Designing a minibinder against a Microbacterium DF family protein

How do you grip a surface made mostly of loops? The site on this DF family (seleno)protein from Microbacterium mixes small nonpolar side chains, polar backbone and scattered charges. A binder has to cover some of it without leaving buried polar groups short of partners.

Target sequence: MNIELLHIAGCPSWVEAGRRVSEALREAGHDGAVLRYRLIQTEEDAAAVQFAGSPTITLNGNDLFPGSDRSDDLACRVYNTPAGLAGMPTVEQIREAITAYVD

Starting binder, 78 residues: GNNSKEKMKTVIVSFNVNGKPFKMLFNMPEEYKDLREYVQYAVESMLPEFPDEEGLKILRELLKKLREGKAEIIVKDR

The predicted pose of the binder on its target:
Amino acid sequence: MNIELLHIAGCPSWVEAGRRVSEALREAGHDGAVLRYRLIQTEEDAAAVQFAGSPTITLNGNDLFPGSDRSDDLACRVYNTPAGLAGMPTVEQIREAITAYVD
Amino acid sequence: GNNSKEKMKTVIVSFNVNGKPFKMLFNMPEEYKDLREYVQYAVESMLPEFPDEEGLKILRELLKKLREGKAEIIVKDR
Repeated sequence: MNIELLHIAGCPSWVEAGRRVSEALREAGHDGAVLRYRLIQTEEDAAAVQFAGSPTITLNGNDLFPGSDRSDDLACRVYNTPAGLAGMPTVEQIREAITAYVD
Repeated sequence: GNNSKEKMKTVIVSFNVNGKPFKMLFNMPEEYKDLREYVQYAVESMLPEFPDEEGLKILRELLKKLREGKAEIIVKDR
């Protein structure tokens, strides 16, 4: 299982998003999974991966939240959560997405 | 992966925060015609309980720029 957090420097939410991914991995029983961080610096960097705004969370190179099209734009991503629009998904959303992927 | 058949479109909003360029990516219903109205509504709905202090500052600046007509809004094709 290869899990990555794709982020840009201008979007401050990536540290908290990383903590949420780590917590979701623990809750889903994947304590041994390693979260890797990938800094996207250019539109060319974004084009090389499945980036859809910062943060994008990929599992084996695929966006965990595939409702958004990939984008070369270096932009901050808006997520829909049960509490409203936010700059990152909730721990529960991430855990459910991981579980659905591996099942 | 999932595709865009859910009648959503990707909208990029560009504006400046203290002279630095900034972009936000929204997914909005394809049938919605007034891009500014939708983005402004979305930003206003995010403000009350936004969990990130730096993010909140960015959203407040965006709302100001939207009201001033100083935010560029474009629809991206995929």

All structures here were modelled, and every verdict on binding came from computation rather than measurement.

At the start, the binder's second strand made backbone hydrogen bonds with target C76 and V78. Binder M46 lay against target V78, L85 and A86, binder I58 rested on target P12, and binder K23 and K76 formed salt bridges with target D73. Each trial made swaps in the best design so far and was compared with it.

Trial 1, N2S+R78E, ranked worse. Binder N2 had no steady contact, while the terminal R78 grazed target D69. The variant could not be placed reliably on the target. A glutamate near that aspartate may have been repelled, though the swaps were not tested separately.

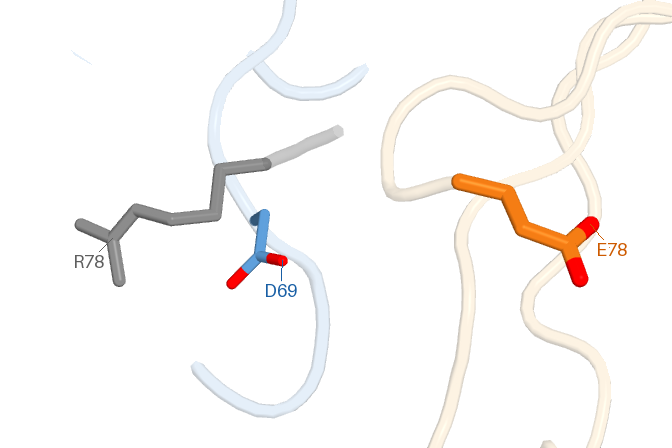
R78E near target D69, overlaid on the earlier pose, with the old side chain gray, the new one orange and target residues blue. In every panel, a dashed line is a polar contact in that particular model; the text goes by what most predictions agree on, which may be fewer bonds.

In trial 2, M24R+N27D+F50D, predicted affinity fell. Binder M24 had brushed target A75, C76 and V78, N27 had hydrogen-bonded to target S68, and F50 had skimmed target G87. No dependable binding mode emerged. Arginine beside a nonpolar patch and aspartate near target D69 were both plausible liabilities.

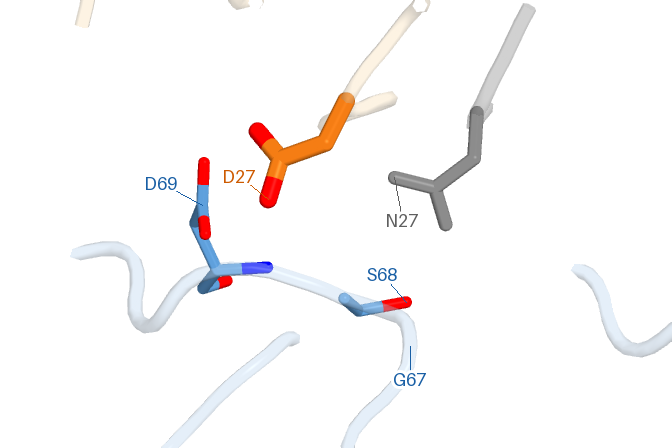
N27D overlaid on the earlier pose, with target G67, S68 and D69.

Trial 3, N27F+F50V, underperformed in silico, and its placement was uncertain. Phenylalanine could not reproduce the side-chain hydrogen bond from binder N27 to target S68. That may have mattered, but the loop residue near target G87 shrank at the same time.

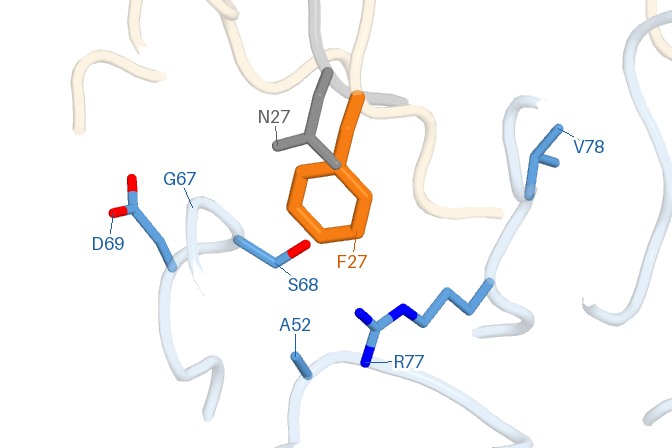
N27F among target S68, D69, R77 and V78.

Trial 4, T10E+L25P+P51A, was predicted to destabilize the complex and gave no trustworthy pose. Binder L25 had paired its backbone with target C76 and V78. Proline has no amide hydrogen and fits strands poorly, making it the obvious suspect. However, T10E also put an acid near target D69, and P51A changed a loop residue that had no steady contact.

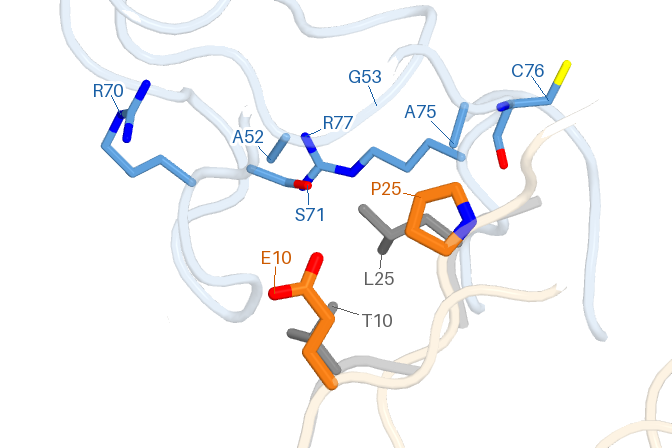
L25P and T10E overlaid on the earlier pose, with target S71, A75, C76 and R77.

Trial 5, A42I+R78Y, ranked about the same. Binder A42 had only grazed target L85, whereas isoleucine packed against both V78 and L85. The new tyrosine hydrogen-bonded to target S71, and binder Y41 and P51 picked up contacts. Meanwhile, binder M46 lost its packing on L85 and N27 its packing on S68, so gains and losses may have cancelled. The starting design stayed.

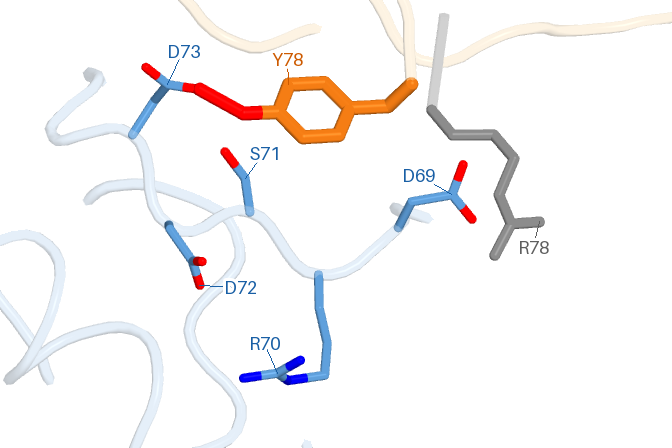
R78Y near target D69, S71 and D73, with the old binder overlaid on the new pose.

With trial 6, F22M+E49N+D52Q, predicted affinity rose. Binder residue 22 gave up packing on target C76 and only brushed G10. N49 came within reach of target A83, and Q52 lightly touched target S13, E16 and M88, where aspartate had grazed P12 and S13. Such faint contacts explained little, though replacing two acids with amides may have eased the approach to a surface carrying E16. All three swaps were carried forward.

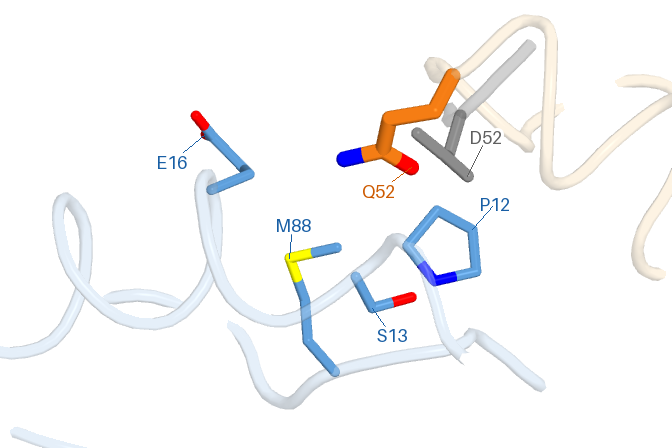
D52Q beside target P12, S13, E16 and M88.

Trial 7, M8R+K23I+E54F, ranked worse, with no reliable model of the complex. Binder K23 had made a salt bridge with target D73, packed on A75 and paired its backbone with C76. Isoleucine could not supply the charge. But binder E54 had also packed on target P12, and M8 had skimmed G67, so the cause remained open.

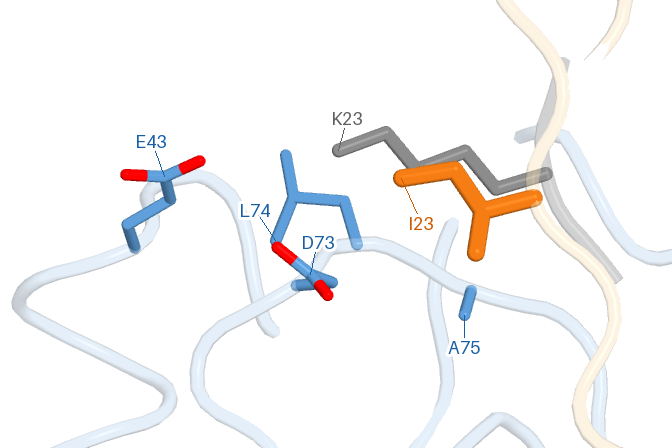
K23I with target E43, D73, L74 and A75.

Trial 8, A42K+E44I, underperformed in silico and left the docking uncertain. Binder E44 had no steady contact, and A42 sat at the edge of target L85. Since isoleucine had been tolerated at 42 in trial 5, lysine's charge was a likelier problem there than added size. Losing a helix-friendly glutamate could also have hurt the binder itself.

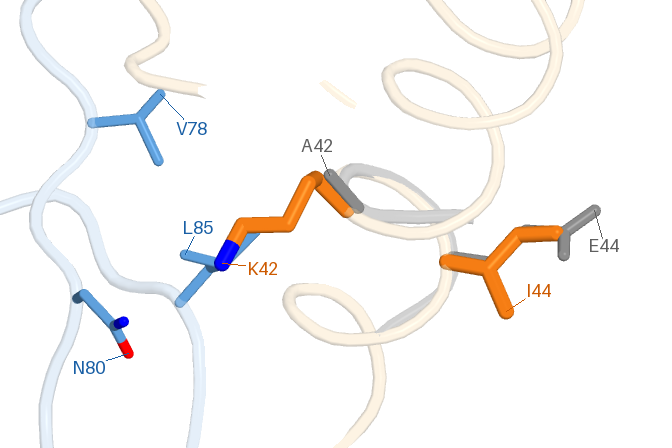
A42K and E44I overlaid on the earlier pose, with target V78, N80 and L85.

Trial 9, I12G, was predicted to destabilize the complex. Binder I12, in the first strand, had packed against target D73, and glycine made no steady contact. Binder F50 also lost packing on target G87, while L25 gained some on A75. Removing the side chain probably cost both surface coverage and strand stability.

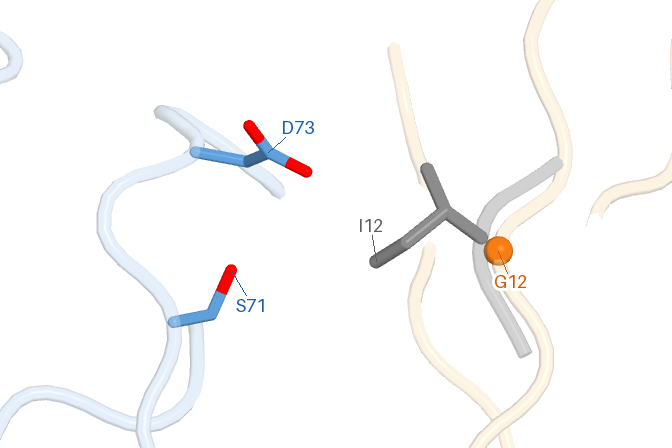
I12G near target S71 and D73.

Trial 10, I12L, ranked far better. Leucine packed on target D73 just as isoleucine had, and the contact changes lay elsewhere. Binder M24 now packed on target C76 and V78, and L25 on A75. Lost were the salt bridge from binder K23 to D73, the backbone bond from L25 to V78, and the packing of N27 on S68. Leucine branches farther from the backbone, which may have let the neighbouring strand settle more snugly. This became the best design so far.

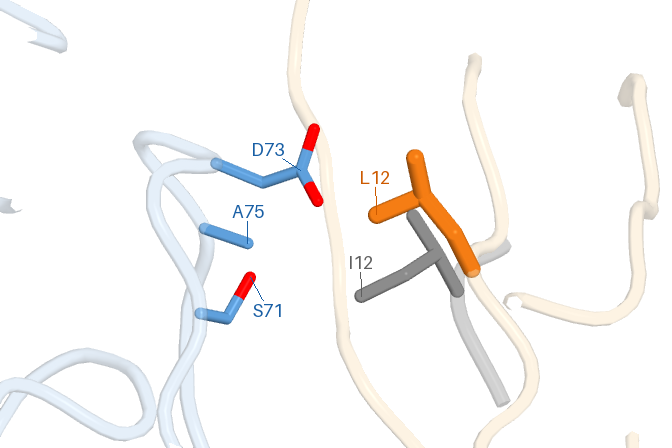
I12L with target S71, D73 and A75.

Trial 11, N27Q, left predicted affinity essentially unchanged. The longer amide packed on target S68 instead of hydrogen-bonding to it, and binder L25 regained its backbone bond to target V78. The side-chain hydrogen bond thus appeared dispensable, at least in this exchange. The swap was not kept.

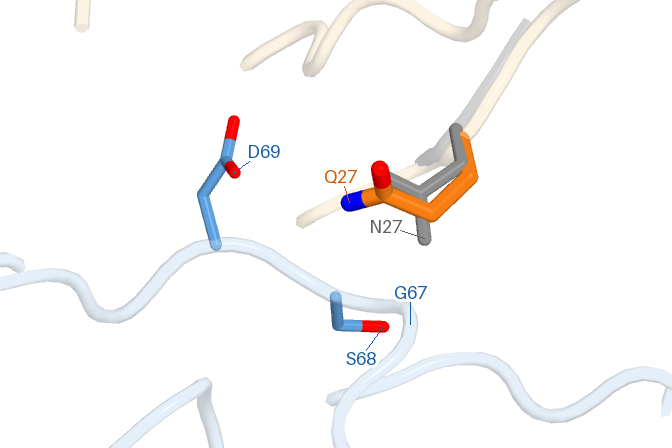
N27Q beside target G67, S68 and D69.

For trial 12, M46R, predicted affinity fell sharply. Methionine in the binder's first helix had covered target V78, L85 and A86, whereas arginine only skimmed A83 and G84, and the pose shifted. Binder L25, F26 and N27 found new contacts, but M24 lost target C76, F50 lost G87, and Q52 lost a hydrogen bond to the P12 backbone. The nonpolar patch probably offered nothing to repay the cost of burying a charge.

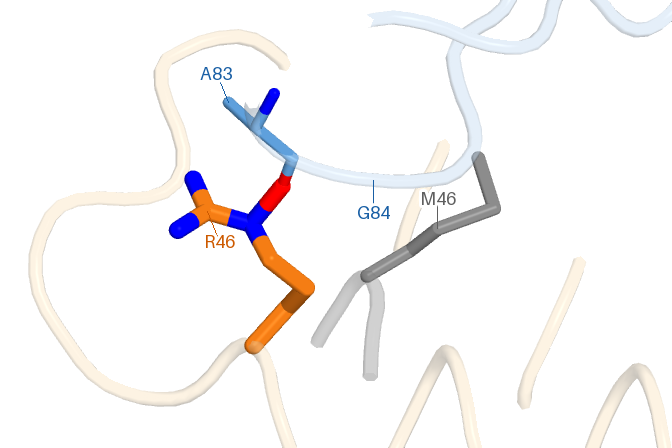
M46R near target A83 and G84, with the old binder overlaid on the new pose.

Trial 13, I58A, ranked worse. Isoleucine in the binder's second helix had rested on the ring of target P12, and alanine made no steady contact. Binder M24 also came off target C76 and V78, and Q52 lost its bond to the P12 backbone. This suggested that I58 helped seat the wider interface.

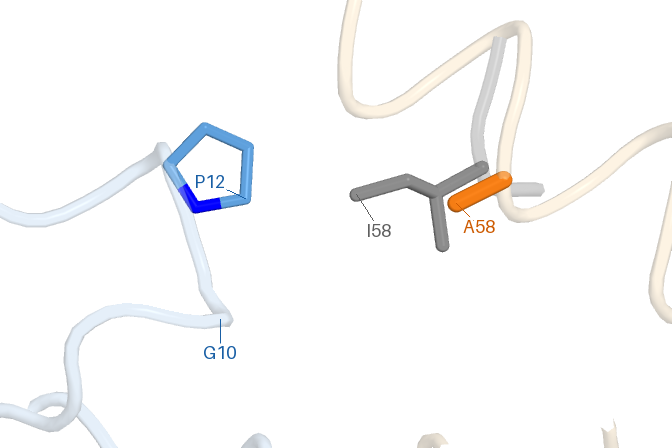
I58A opposite target G10 and P12.

Trial 14, F50E+E72K, outperformed the best design so far in silico. Binder F50 had packed on target G87, while glutamate only brushed S13 and M88. Residue 72 had no steady contact before or after. Nearby, binder N49 gained packing on target A83 and a hydrogen bond to the L85 backbone, and P51 packed on target E16. Removing the ring may have let the loop settle, though neither swap was isolated. This also cast doubt on F50D as the culprit in trial 2. Both swaps were kept.

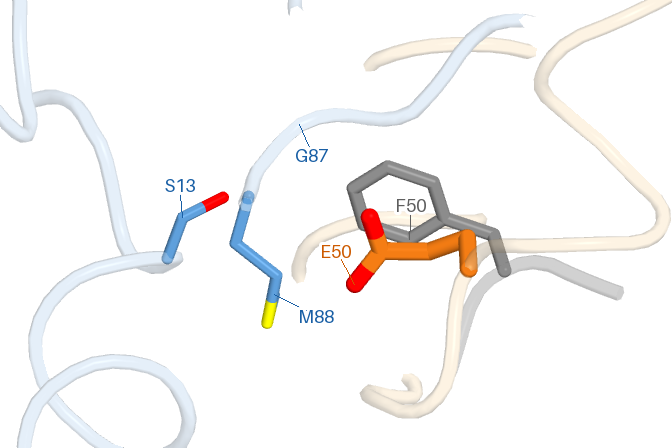
F50E with target S13, G87 and M88.

Trial 15, Y38E, made no real difference to the ranking. Neither tyrosine nor glutamate at this position in the binder's first helix touched the target steadily, which probably explained the tolerance. Tyrosine was retained.

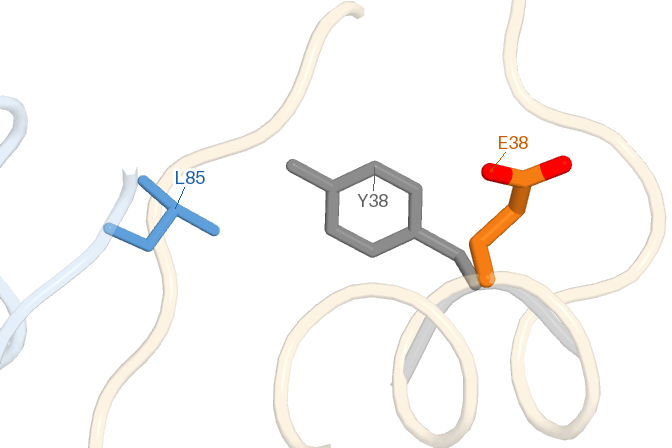
Y38E and target L85.

Trial 16, K23Y+M24S+L25A, was predicted to destabilize the complex severely, and no credible pose remained. Binder K23 and L25 had packed on target A75 and paired with the C76 backbone, while M24 had covered C76 and V78. The new residues could all still make backbone hydrogen bonds, so lost side-chain packing or a less stable strand was the likely cause.

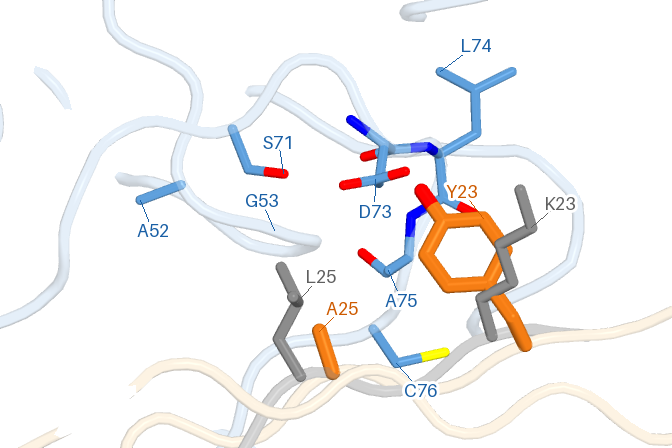
L25A and K23Y overlaid on the earlier pose, with target D73, L74, A75 and C76.

The overall best was the design from trial 14, carrying I12L+F22M+E49N+F50E+D52Q+E72K. It ranked far better than the start, and its interface was modelled with confidence.

Final sequence: GNNSKEKMKTVLVSFNVNGKPMKMLFNMPEEYKDLREYVQYAVESMLPNEPQEEGLKILRELLKKLREGKAKIIVKDR

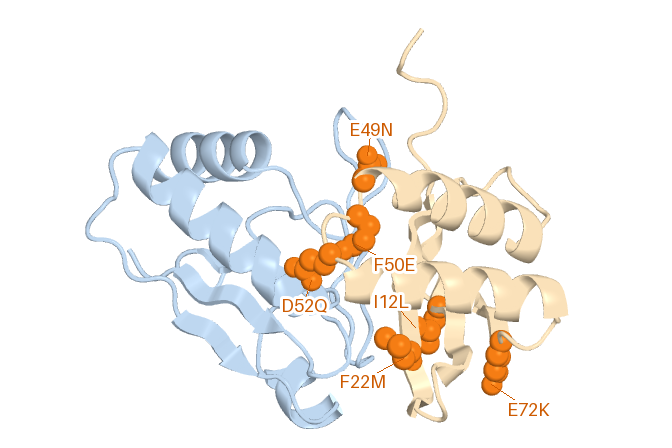
The final complex, with the target pale blue, the binder pale orange and side chains that differ from the start as orange spheres.

The predictions favor a binder strand that pairs with the backbone of target C76, backed by substantial side chains: K23 and L25 on target A75, M24 on C76 and V78, and F26 on V78. The clearest evidence came from single swaps. Binder position 46 favored nonpolar methionine over arginine against target V78, L85 and A86, position 58 needed more bulk than alanine on target P12, and position 12 preferred leucine to isoleucine or glycine beside target D73.

Around that core, the best model used amides to satisfy target backbone, with binder N49 reaching A83 and L85, and Q52 reaching P12 and E16. Binder P51 packed on target E16 and M88, and K76 kept its salt bridge with D73. Position 27 accepted either amide near target S68, and position 50 did not require an aromatic ring.

The predictions argue against putting charge on the target's V78 and L85 patch or trimming the binder's nonpolar anchors. Less certainly, since those swaps came in groups, they also disfavor proline or small side chains in the pairing strand and new acids near target D69.